# A three-helix minibinder on an NmrA-like protein

We start with a 68-residue minibinder folded into three helices, sitting against an NmrA-like family protein from Actinomycetes.

Target sequence: MLAKDAETHPLAKPHLDVEQALTAAPVRSTLLRPGAFAGNALAWSWSVKADAPVSLPYPGAYNDPVHEADLAEAAAAVLTDPAALGGRAYTLTGPESITCAGQLDIISRATGQDIAIRNVTPEEWKAEVADYMPGLVADALLDWQRTNDGVPTEITTDLDRLIGRPGRTFAAWAQEHAAAFKP

Starting binder: SRREDRMSALKGLLESLSFSLGLDEEEAKEVIEEFAELMEEILDNDFSREEIAEKLLNFIEEVYARYF

Predicted structure:
């Protein structure tokens, strides 16, 4: 299992339970297990656009941001060639294990903006997102970050296998989405 | 069946997307239903791999735009 076990997130638990049952039977199903989406960094765009510090409960938590275009290509490959590519589980990571602070540094370079980080407690962060994020989802995100705090995630080659090339970097994603972070 | 296997293969992607966006149950259900419609279109037509990838990326980007 990559840097994250999904055992604490309510939505991820049913997904993991289904995968565990399928693994116990003869392999007949294709399962895509993406890691952290590169687009999750858009959650920081509001603070960056406002020239306000980004609140991070775990600045040192590692992610393996996978580019959404690569995920789409991987899904298309499996859908169009199930005989060659089906019948197994794939763990889809981006090419780099990067901390939350590291991702913001990459965005800072892509946009030319200085981005300040406000290191908050998990409780403070949860209060800040409470208006739009269910508490159980917030708790699961915090547990995931805590588990990966200071612990580089494992990078797999499964994405590369499905798309026939190395995955796009988070730096490429940040360049492509720089406008989302600018006023 | 082949259709069921292909739908199941992408369930994990969809669940990960909903989690990443912090969607509540009703929002996640809406996204799942929209995805199912897209998958029916893909499976009932003879789109190229490139066209399927474009459709899937457009779907992901539209969901991100709705919630970010």

Helix 1 of the binder runs along a target strand, with L10 against the target's L32 and L79, and L13 against its P34 and F37. Helix 3 lies across the target helix spanning E68 to T80. At the binder's far end, Y64 and F68 cover the target patch from F37 to A43.

Every structure and every change in binding here comes from computation, with nothing measured at the bench. We compare each mutant with the parent sequence, meaning the best design so far.

## The faces of helices 1 and 3

We begin with R6M and A53L. According to the prediction, this variant binds the target far worse than the parent sequence. Methionine still touches the target's L79, but it cannot make arginine's hydrogen bond to that backbone. The larger L53 reaches target A72 as well as E73, while the binder's L57 loses target E68. The missing bond or crowding between the helices could be responsible, and we keep neither mutation.

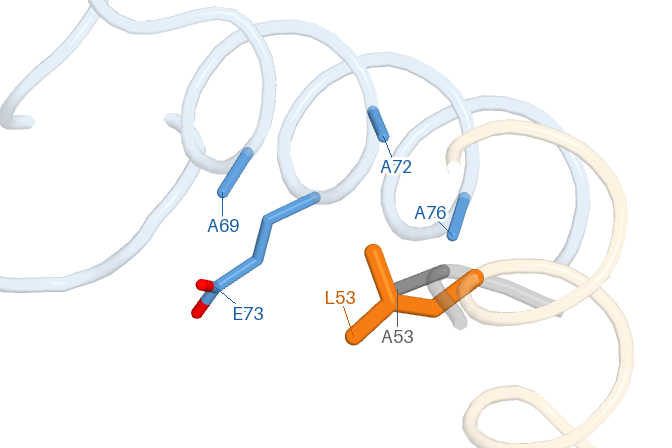
A53L near target A69, A72, E73 and A76, with the old side chain gray, the new one orange and target residues blue. Only one of the repeated predictions is pictured each time, with dashes for its possible hydrogen bonds; the description keeps to bonds found in a majority of the models.

Adding L13V, E15D and Y64E to the binder should make binding about the same. Valine keeps the target's P34 and picks up L32, but gives up F37 and L71. Position 15 had little contact to lose. E64 abandons the tyrosine's packing and its hydrogen bond to target N40, and sits beside the like-charged target E68. New contacts from binder I60 to target F37 and binder F68 to target N40 may compensate. The parent sequence stays.

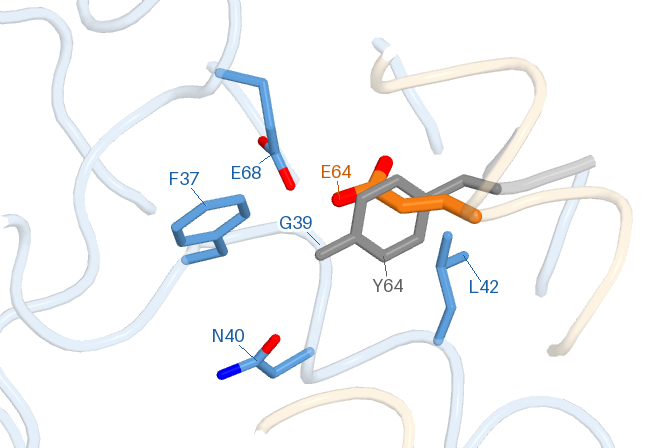
Y64E with target F37, G39, N40, L42 and E68.

The mutant carrying A36R, I60M and F68M is predicted to be affinity-enhancing. R36 gives helix 2 a new contact with the target's L22. M60 keeps target E68 and extends to A72, while M68 covers target L42 and A43 as phenylalanine did. Long, flexible side chains may settle well onto these surfaces, though we cannot credit any one of them. All three enter the parent sequence.

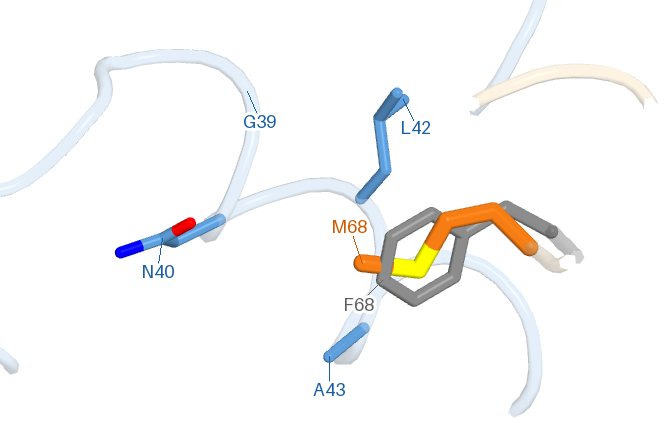
F68M with target G39, N40, L42 and A43.

Relative to this new parent sequence, R6K with Y64F seems to favor complex formation in the model. Lysine preserves both the packing on target L79 and the hydrogen bond to its backbone. F64 loses the hydroxyl that bonded to target N40, but its ring stays on F37, G39 and E68 and now also meets L42. That largely nonpolar patch may care more about the ring than the hydroxyl. We carry both mutations forward.

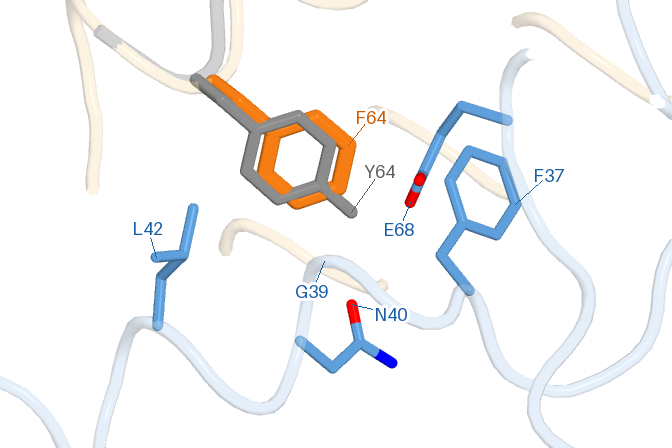
Y64F with target F37, G39, N40, L42 and E68.

## Helix 1 along the target strand

Next come D5R, A9S and G12S, and the prediction has this variant binding much like the parent sequence. Position 5 makes no lasting contact either way. S9 stays on the target's T30 but loses alanine's backbone hydrogen bond to L32. Meanwhile S12, replacing a glycine that only grazed the target, bonds to that same backbone. It looks like an even trade, and the parent sequence is unchanged.

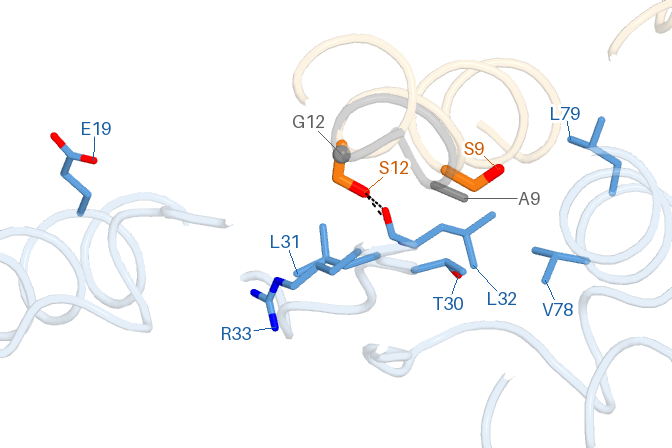
A9S and G12S with the target strand from T30 to R33, and target E19, V78 and L79.

Introducing D5R with L10V is expected to weaken binding. R5 only brushes the target's V27 and R28. Leucine at position 10 bridged target L32, A75 and L79, and the shorter valine no longer reaches L32. The binder's E15 also ends up near the like-charged target E19. Either effect could contribute, and we set this mutant aside.

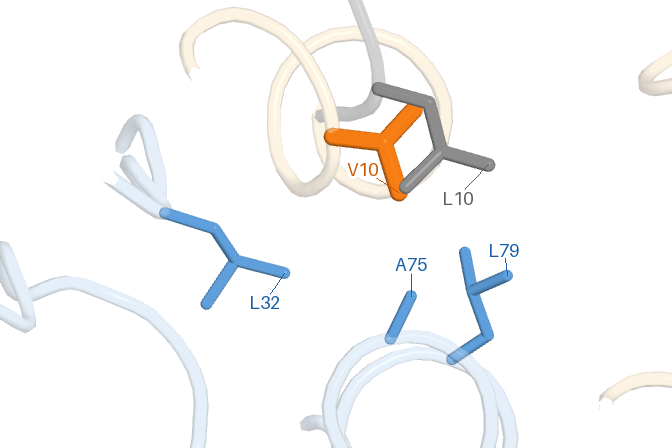
L10V with target L32, A75 and L79.

The combination of A9P, L10F, E15D and F64D is computed to be affinity-lowering. P9 and F10 keep their predecessors' partners, although proline tends to strain a helix. D15 loses glutamate's hydrogen bond to target H15 and its packing on H15 and V18. D64 replaces a well-packed ring with a negative charge near target E68, and the binder's K6 loses its hydrogen bond. An acid at position 64 was tolerated in an earlier combination, so we cannot simply blame the charge. None of these is kept.

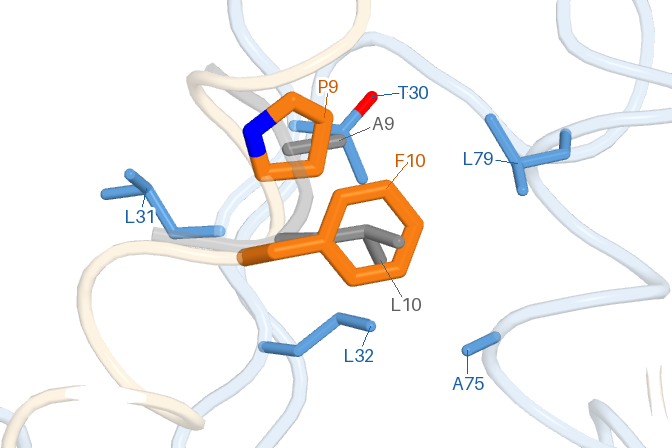
L10F and A9P with target T30, L31, L32, A75 and L79.

Compared with the parent sequence, D5R with A9S appears to disfavor the modelled complex, so it is not adopted. R5 again finds no regular partner. S9 moves from the target's T30 to L31 and loses the backbone hydrogen bond to L32. Now recall that these two mutations were neutral when G12S accompanied them. That comparison isolates S12 as helpful in this background, probably because it supplies another bond to the strand.

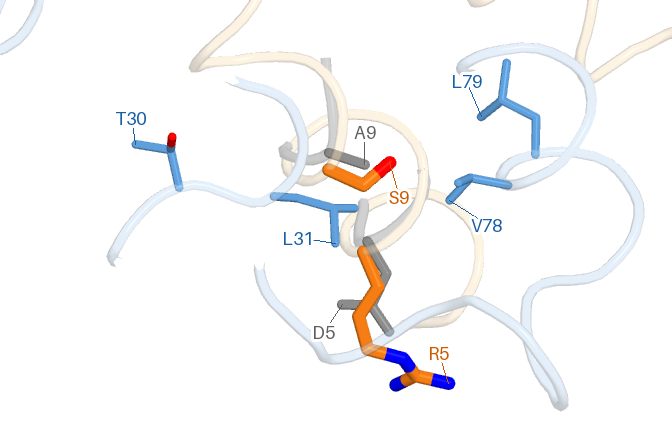
A9S and D5R with target T30, L31, V78 and L79.

With L13T and L17I, the prediction is for far worse binding than the parent sequence. I17 still touches the target's F37. But where leucine at position 13 nestled among target P34, F37 and L71, the small, polar threonine hardly makes contact. The binder shifts, and its A9, L10 and S16 each lose a partner. Since valine was tolerated at position 13, polarity may matter more than size, although I17 could share the blame. We keep both leucines.

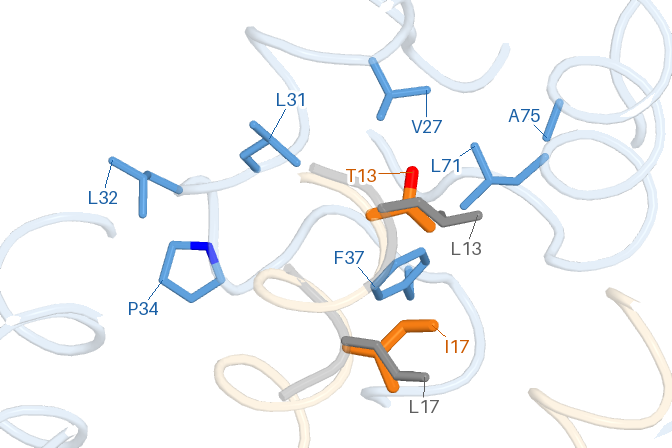
L13T and L17I with target V27, L31, L32, P34, F37, L71 and A75.

## The central interface and its rim

Putting S16Q, F19Q, I52F and M68L into the binder should make predicted binding weaker. Q16 adds a hydrogen bond to the backbone of target G35, and F52 spreads from target A76 onto L79 and T80. However, Q19 gives up the ring's contacts with target L11, A140 and L141. L68 retains only target L42, losing N40, A43 and a backbone hydrogen bond to W46. The binder's L10, M39 and L56 lose contacts too. The losses apparently outweigh the gains, and the parent sequence stands.

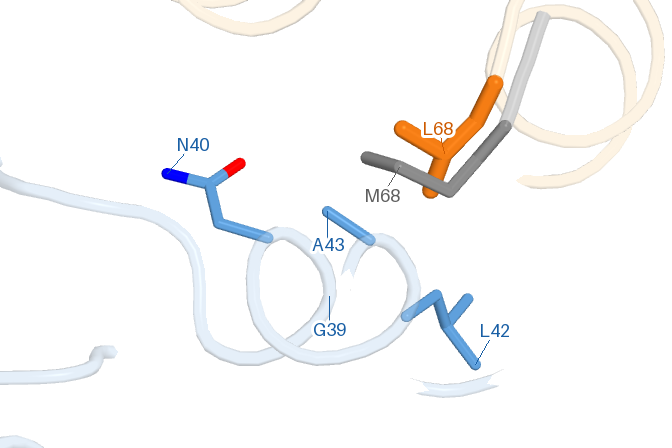
M68L with target G39, N40, L42 and A43.

The variant with R2E, A9S, G12S and L57H is classed by the prediction as affinity-enhancing. E2 just skims the target's P82. The two serines repeat their earlier trade, with S12 taking over the bond to target L32. H57 covers target E68 and A69 as leucine did, and a polar ring may suit that acidic neighborhood better. Nearby, the binder's E61 gains a hydrogen bond to target H177, despite approaching the negative E68. No mutation is isolated here, and all four join the parent sequence.

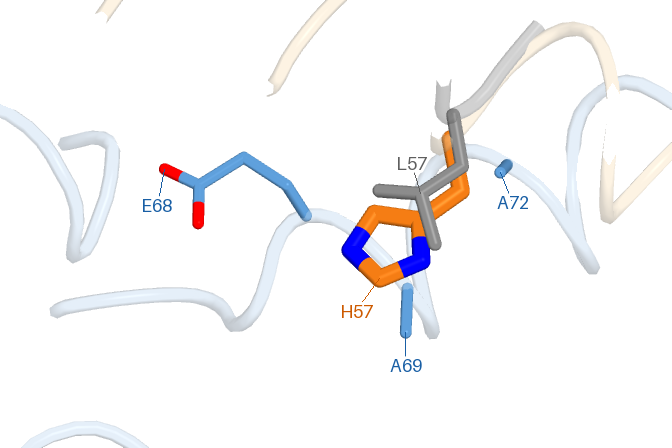
L57H with target E68, A69 and A72.

Against that parent sequence, S16I, R49W and L56Y seem to disfavor the predicted complex strongly. I16 adds target H15 and R33 to serine's contacts, and Y56 adds target L79 to leucine's. W49 trades target A77 for E73 and loses arginine's hydrogen bond to T80, while the binder's L13 loses its backbone bond to target L32. Three bulkier side chains may keep the helices from seating properly, even as they touch more. We discard all three.

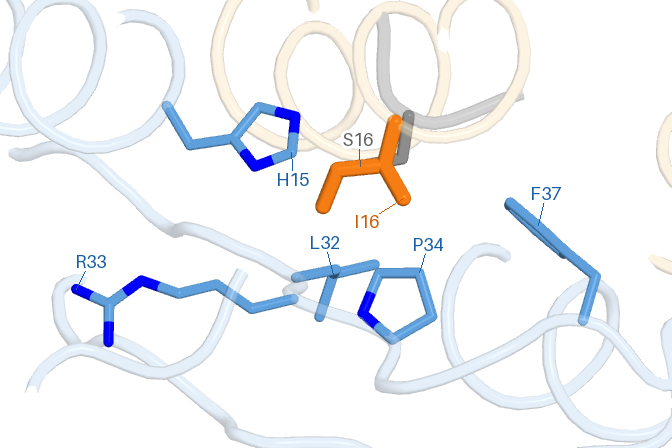
S16I with target H15, L32, R33, P34 and F37.

## The binder's tail and the end of helix 1

According to the model, the mutant with L10F, F19M, F64L and M68P binds worse than the parent sequence. F10 reaches the target's L32, and M19 moves from target A140 to V137. L64 loses target F37 and L42, while P68 loses target N40, A43 and the hydrogen bond to W46. The binder's L13 and S20 also leave F37. Thinner coverage of that target ring may outweigh the hydrogen bonds gained by binder S9 and S20, and nothing carries forward.

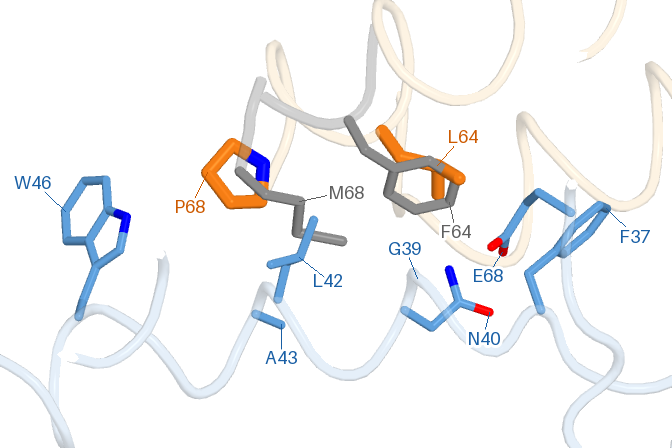
F64L and M68P with target F37, G39, N40, L42, A43, W46 and E68.

Adding F19H and M68Y is expected to leave binding about where it is. H19 lets go of the target's A140, suggesting that this contact is dispensable. Y68 preserves the packing on target L42 and A43 and the backbone bond to W46, and the binder's S20 gains a hydrogen bond to target N40. The tail apparently accepts a ring as well as methionine. We stay with the parent sequence.

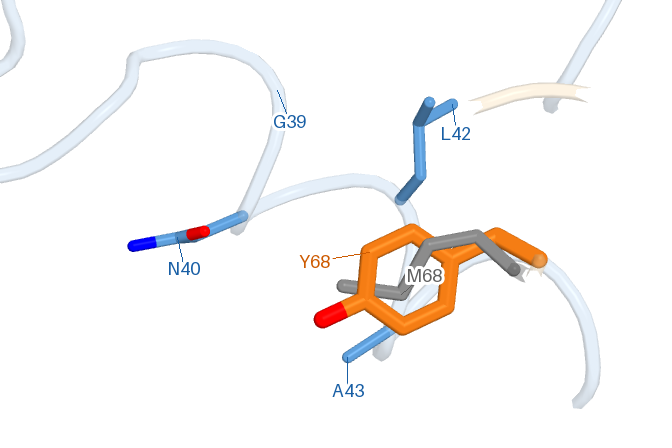
M68Y with target G39, N40, L42 and A43.

The S9T, S16Y and F64Y variant is predicted to be affinity-lowering. T9 adds packing on the target's L32, Y16 bonds to the backbone of target G35, and Y64 bonds to target E68. Yet Y64 leaves target F37, and the binder's L13, L56 and M60 each lose an interaction. The new hydrogen bonds may come at the expense of close nonpolar packing, and we pass over this mutant.

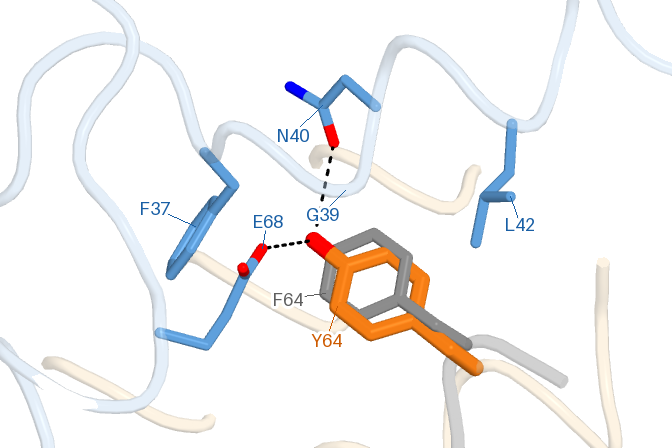
F64Y with target F37, G39, N40, L42 and E68.

Relative to the parent sequence, F19P with G22E seems to disfavor complex formation in the calculation. P19 loses the target's A140, while E22 packs on target M133 where glycine only brushed P134 and V137. These contacts explain little, since H19 lost A140 without apparent cost. Proline may distort helix 1, or the loop after it may need glycine's flexibility. Neither mutation is kept.

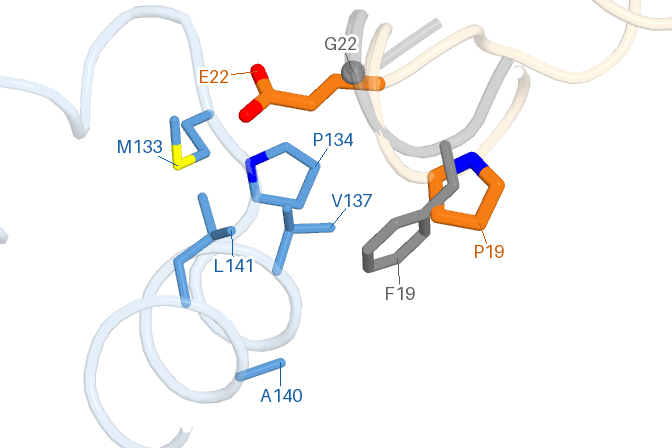
F19P and G22E with target M133, P134, V137, A140 and L141.

## What this target wants

The best design overall carries R2E, R6K, A9S, G12S, A36R, L57H, I60M, Y64F and F68M. It is predicted to bind far better than the starting design, with a confidently modelled interface.

Final binder: SEREDKMSSLKSLLESLSFSLGLDEEEAKEVIEEFRELMEEILDNDFSREEIAEKLHNFMEEVFARYM

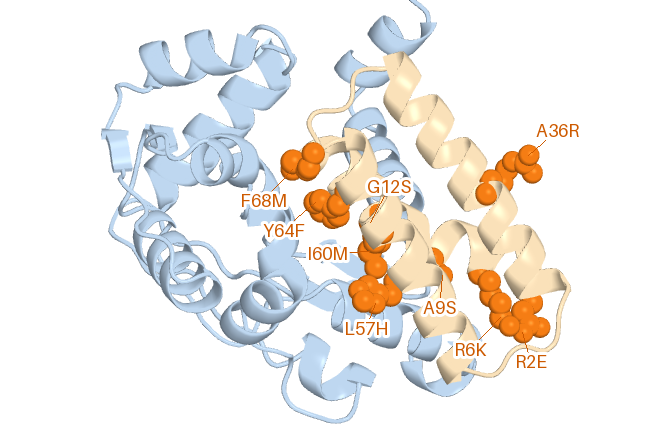
The final complex, with the target pale blue, the binder pale orange and side chains that differ from the start as orange spheres.

The predictions favor a nonpolar core around the target's F37 and the helix from E68 to T80. On the binder, that means leucines at 10, 13, 17 and 56, methionine at 60 and phenylalanine at 64. Position 68 does well with methionine or tyrosine covering target L42 and A43.

Around that core, they favor a few well-placed polar groups: lysine at 6 for the backbone of target L79, serine at 12 for the backbone of L32, and arginine at 49 for T80. Histidine fits at 57, beside target E68.

They lean against a small polar residue at 13, prolines in helix 1, and extra bulk at 16 or at 52, 53 and 56. Most of these mutations came in groups, so treat each preference as an inference. Throughout, the predictions favor preserving the close fit of both helices over adding contacts that disturb it.